Variants of a minibinder against CsgB

The target is curli production assembly protein CsgB, from Pseudomonadaceae.

Target sequence: MDRLALFRRGLLAALLLTGHASLHAADLLDNADLAESSFSIVNPAVLALELPSGQTAQVLQQGNDNLAELSQIGEHQLASIVQQGSDQQAFILQQGENQLASILQIGQGNMAAITQIGSDNQAAIAQMGANNNASIEQLGSGLSSSVIQYGSGQHIQIVQHY

Starting binder sequence: MEIEAEYESDNAVRLRLILDDGKTIEITMSGDSEEGRRLVELFYDDFLERAEEAAERDAEPLEVEVEDENGNRASAILRLRH

The predicted pose of the binder on its target:
Amino acid sequence: MDRLALFRRGLLAALLLTGHASLHAADLLDNADLAESSFSIVNPAVLALELPSGQTAQVLQQGNDNLAELSQIGEHQLASIVQQGSDQQAFILQQGENQLASILQIGQGNMAAITQIGSDNQAAIAQMGANNNASIEQLGSGLSSSVIQYGSGQHIQIVQHY
Amino acid sequence: MEIEAEYESDNAVRLRLILDDGKTIEITMSGDSEEGRRLVELFYDDFLERAEEAAERDAEPLEVEVEDENGNRASAILRLRH
């Protein structure tokens, strides 16, 4: 992984540094609740977690009844979830190393899921509208895909196996 | 590379690529409405065109991008090369 890995890390670092507030472990006595469970948005909330294993998670939720769930196992896993609106669900599962996942949802009732098992995988989902459903499954190494949905009632699933 | 594409129903497609090294990529898409059905049709046609271009050339991202007359859009971008 050469130029593209550098771009991915650079982009995530810039996104994590712009427009968010850092939280310390002591300030997040209930961080285990945020990492392991659903959380209701407290408006506005910017959560940024940097772990010793190089896991980085960013969650920003604005609105009502948005659900974000992240699970990262392994090193250098980068995940970002941004939800604006209501009744939206976002799920990221990363297992392995050097994987990047990004979900952006603007609207109502959108559902997005990214599953990455392996190494050097990249996935992004952006949904703008209502009741859109998207999922990306990457099982292998060096896989890359993205989905963009504008409108309502669209369902897209990508499965990449190695 | 092998390209497999079929309608599973009036509003749903299953698209599959089998690469020369045995890797597989599968896309399913469906829509809930008349506009969704139209967008699926556009996506199917664009996928076939992009996949044919990818089969003739190497190492390019396969980019399926469609937009209907009402501004509804669907996009899938896939990296095929190692």

All structures and binding effects described here are computed predictions, not measurements.

1. Q: What does methionine in place of the binder's Arg73 do to target engagement? A: Probably nothing much. Removing this charge from strand 5 leaves the binder, like the starting design, without a reliable placement on the target. The starting design remains the parent sequence.

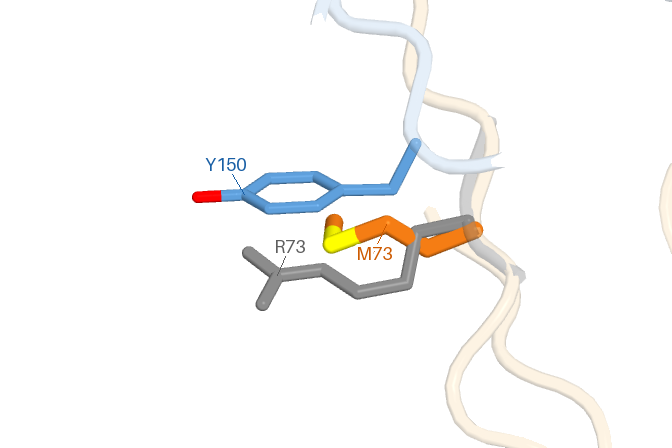
Methionine in place of Arg73 and target Tyr150, with the old side chain gray, the new one orange and the target residue blue. Only one of the repeated predictions is pictured each time, with dashes for its possible hydrogen bonds; some don't hold up in repeat predictions, and the text doesn't count them.

2. Q: Might the variant with aspartate in place of Ala76 bind more poorly? A: Yes, poorer binding is expected. Aspartate generally suits strands badly and may unsettle strand 5, but there are no dependable contacts to confirm this. Ala76 stays.

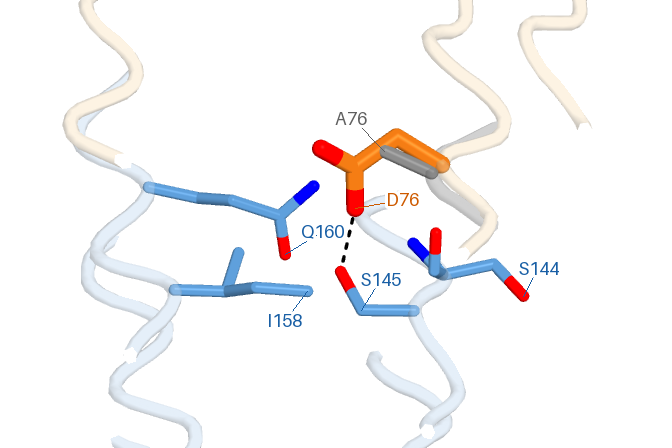
Aspartate in place of Ala76, with target Ser144, Ser145, Ile158 and Gln160, the old binder overlaid on the new pose.

3. Q: Would arginine in place of Asp32 hurt the binder's grip? A: Yes, it is predicted to weaken binding. The replacement reverses a loop charge, but neither version docks convincingly enough to show why that matters. Asp32 is kept.

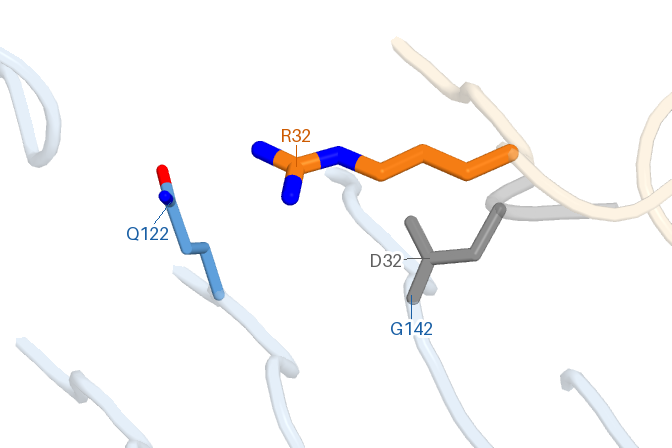
Arginine in place of Asp32, with target Gln122 and Gly142, the old binder overlaid on the new pose.

4. Q: Verdict on histidine in place of Thr24, phenylalanine in place of Glu26 and tyrosine in place of Thr28? A: Detrimental, by prediction. Three ring-bearing side chains along strand 3 leave the binding mode unresolved, so contacts offer no explanation. All three are dropped.

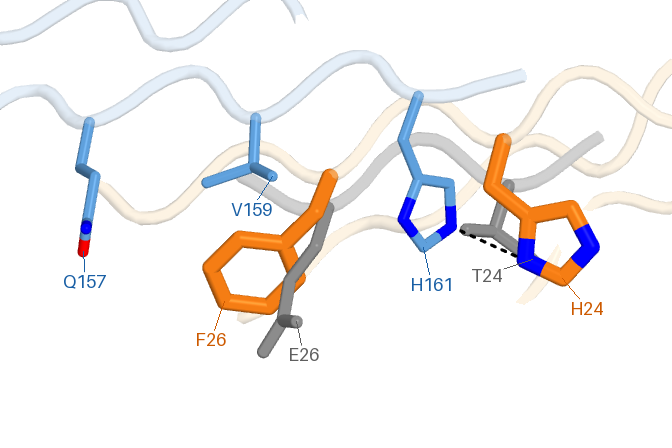
Histidine and phenylalanine in place of Thr24 and Glu26, with target Gln157, Val159 and His161.

5. Q: How does tyrosine in place of Ile27 look for binding? A: Poor; modelled binding deteriorates. A larger ring with a polar tip may fit this strand 3 site badly, though the binder's placement is uncertain with either residue. Ile27 stays.

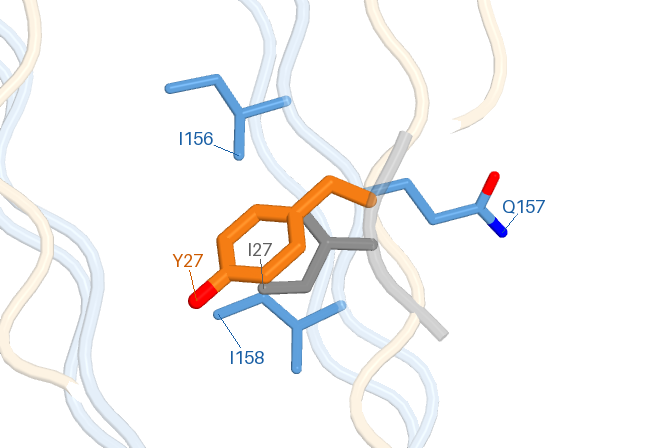
Tyrosine in place of Ile27, with target Ile156, Gln157 and Ile158.

6. Q: Compared with the parent sequence, does binding improve with methionine in place of Glu26, proline in place of Arg73 and histidine in place of Leu78? A: No, predicted binding declines. These replacements in strands 3 and 5 yield no trustworthy contacts and are discarded. Proline lacks the backbone NH used in strand pairing, but its effect is not isolated.

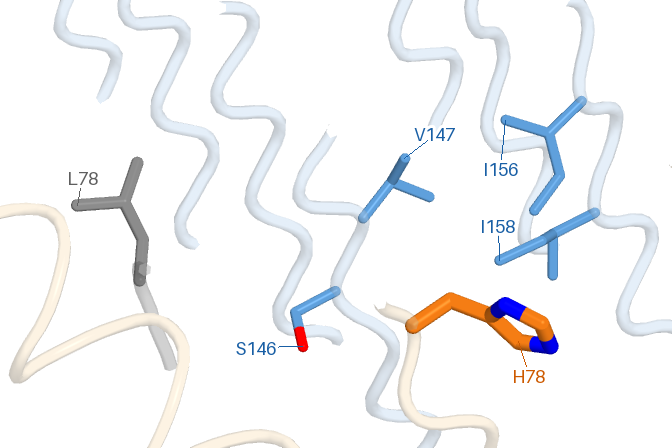
Histidine in place of Leu78, with target Ser146, Val147, Ile156 and Ile158, the old binder overlaid on the new pose.

7. Q: What follows for target engagement from glutamine in place of Lys23, asparagine in place of Gly31 and lysine in place of Ala74? A: Probably weaker engagement. The first two lie in strand 3 and the third in strand 5. With docking still unsettled, the cause is unclear, and the parent sequence stands.

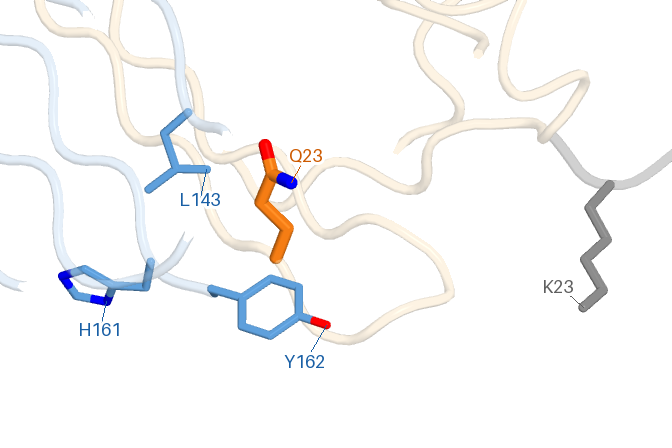
Glutamine in place of Lys23, with target Leu143, His161 and Tyr162, the old binder overlaid on the new pose.

8. Q: Might the variant with glutamine in place of Lys23 and arginine in place of Thr28 bind more poorly? A: No; it is predicted to bind far better. The binder now takes a well-defined position. In strand 3, Gln23 rests against target Leu143 and Tyr162, while Arg28 forms a backbone-to-backbone hydrogen bond with target Gln157. Neutral glutamine may suit those largely nonpolar neighbours better than lysine, but it also appears in variant 7, and neither replacement is tested alone. This becomes the parent sequence.

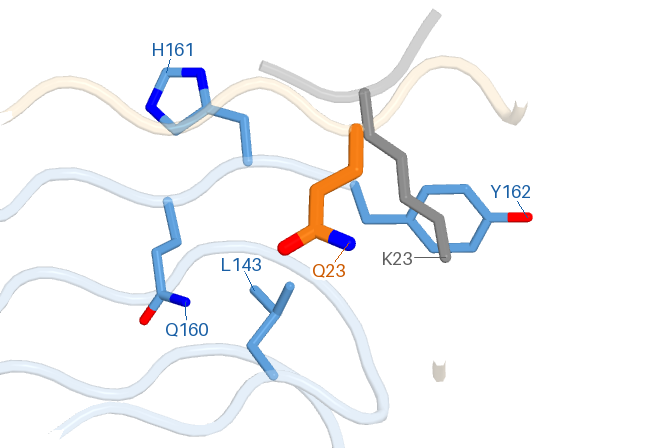
Glutamine in place of Lys23, with target Leu143, Gln160, His161 and Tyr162.

9. Q: Would asparagine in place of Leu78 and isoleucine in place of His82 hurt the binder's grip? A: Yes, far weaker binding is expected. In the parent sequence, Leu78 of strand 5 meets target Ile158, while loop residue His82 touches target Gly142 and Tyr162 and hydrogen-bonds to the latter. The variant loses its defined placement and is dropped. Making a hydrophobic contact polar, removing the hydrogen bond, or both could be responsible.

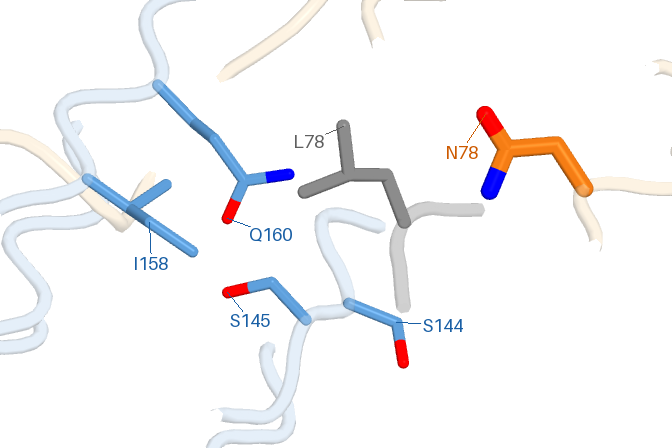
Asparagine in place of Leu78, with target Ser144, Ser145, Ile158 and Gln160, the variant overlaid on the earlier pose.

10. Q: Verdict on tyrosine in place of Ile27, serine in place of Leu39 and valine in place of Arg73? A: Strongly detrimental, by prediction. Beforehand, Ile27 grazes target residues 156 to 158, and Leu39 in helix 1 leans on target Gln154. Arg73 lies against target Tyr150, pairs with its backbone and makes a backbone hydrogen bond to target Gln154. Afterwards, no reliable docking remains. Tyrosine is already unfavorable alone in variant 5, though the shorter serine and valine may also cost packing. None is kept.

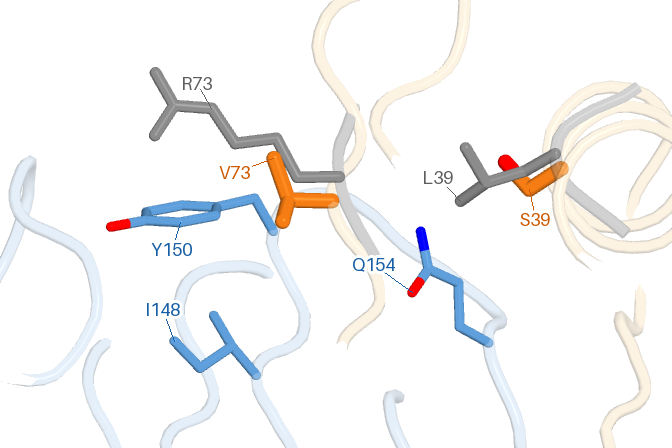
Valine and serine in place of Arg73 and Leu39, with target Ile148, Tyr150 and Gln154.

11. Q: How do alanine in place of Gly31, phenylalanine in place of Ile77 and valine in place of Arg81 look for binding? A: Promising: computed binding improves. On strand 5, Phe77 keeps the backbone bond to target Ser146 and adds packing against that residue and target Ile148. Ala31 brushes target His155 as well as Gly153, while loop residue Val81 gives up a faint contact with target Gly142. The ring's broader surface plausibly helps, but its share cannot be separated. All three join the parent sequence.

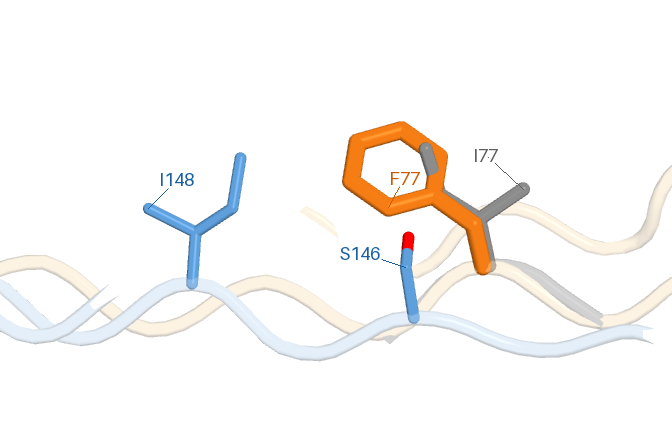
Phenylalanine in place of Ile77, with target Ser146 and Ile148.

12. Q: Compared with the parent sequence, does valine in place of Leu78 improve binding? A: Yes, predicted binding improves. Both side chains sit against target Ile158, and the binder's His82 loses its packing with target Gly142, so the contacts do not explain the gain. Valine's preference for strands may help while keeping the site hydrophobic. Val78 is carried forward.

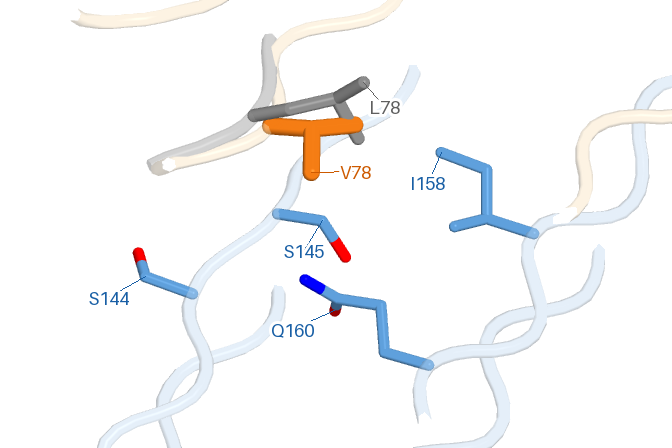
Valine in place of Leu78, with target Ser144, Ser145, Ile158 and Gln160.

13. Q: What happens to target engagement with isoleucine in place of Asp32 and alanine in place of Ser75? A: It is predicted to be much weaker. Ile32 keeps aspartate's backbone bond and packing with target Gly153 but loses both the hydrogen bond and the packing with target His155. Ala75, in strand 5, preserves the backbone bond to target Ile148, and the binder's His82 regains target Gly142. Losing the polar contact is a likely cause, although alanine may contribute. Both are rejected.

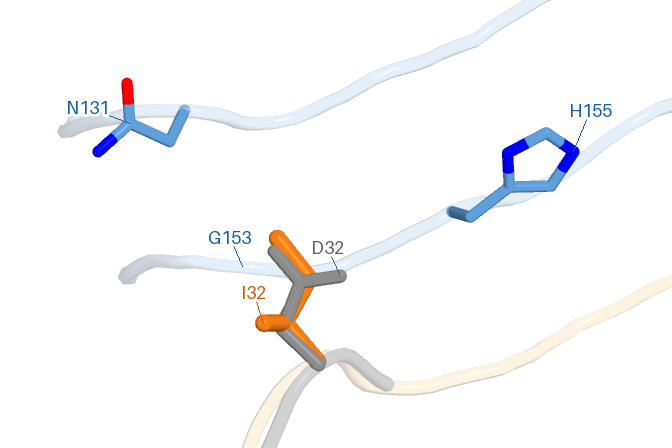
Isoleucine in place of Asp32, with target Asn131, Gly153 and His155.

14. Q: Might the variant with threonine in place of Met29, asparagine in place of Asp32 and valine in place of Arg73 bind more poorly? A: Yes, far poorer binding is expected. The original side chains engage target Ile156 from strand 3, Gly153 and His155 from the loop, and Tyr150 from strand 5, respectively. The variant has no dependable placement. Reduced packing or the missing charge could matter, and the parent sequence stands.

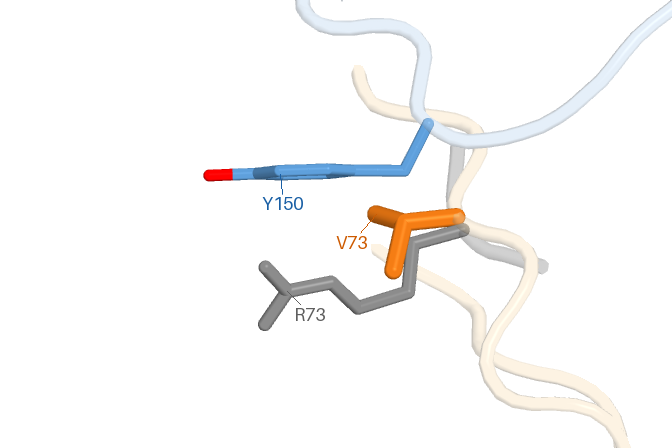
Valine in place of Arg73, with target Tyr150.

15. Q: Would phenylalanine in place of Arg73 hurt the binder's grip? A: No, modelled binding holds about steady. Backbone bonds to target Tyr150 and Gln154 persist, packing shifts from target Tyr150 to Ile148, and the binder's His82 picks up target Gly142. This suggests that the charge here is dispensable, in keeping with variant 1. Arg73 stays.

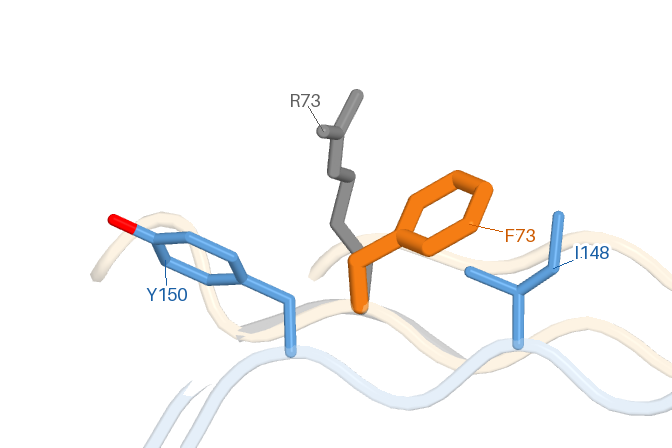
Phenylalanine in place of Arg73, with target Ile148 and Tyr150.

The best design is variant 12, with a confidently modelled interface and far better predicted binding than the start. It carries Gln23, Arg28, Ala31, Phe77, Val78 and Val81.

Final binder sequence: MEIEAEYESDNAVRLRLILDDGQTIEIRMSADSEEGRRLVELFYDDFLERAEEAAERDAEPLEVEVEDENGNRASAFVRLVH

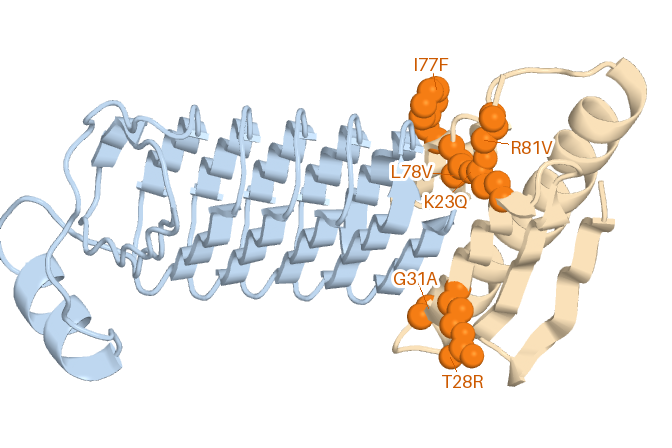
The final complex, with the target pale blue, the binder pale orange and side chains that differ from the start as orange spheres.

For this target, the predictions favor a binder that pairs backbone to backbone along two strands. Binder positions 24, 26, 28, 30 and 32 bond to target His161, Val159, Gln157, His155 and Gly153. Binder positions 73, 75, 77 and 79 bond to target Tyr150, Ile148, Ser146 and Ser144.

Around that framework, they favor hydrophobic side chains: Ile27 and Val78 against target Ile158, Met29 against target Ile156, and Leu39 beside target Gln154. At one end, Asp32 offers target His155 a hydrogen-bonding partner, and at the other, neutral Gln23 covers target Leu143 and Tyr162. Gln23 and Arg28 are supported only as a pair, and Ala31, Phe77 and Val81 only as a group. Position 73 accepts either arginine or phenylalanine.

The predictions argue against tyrosine at 27, arginine at 32 and aspartate at 76. Less certainly, because these come with other replacements, they also discourage polar residues at 78, proline or valine at 73, isoleucine or asparagine at 32, and small polar side chains at 29 and 39.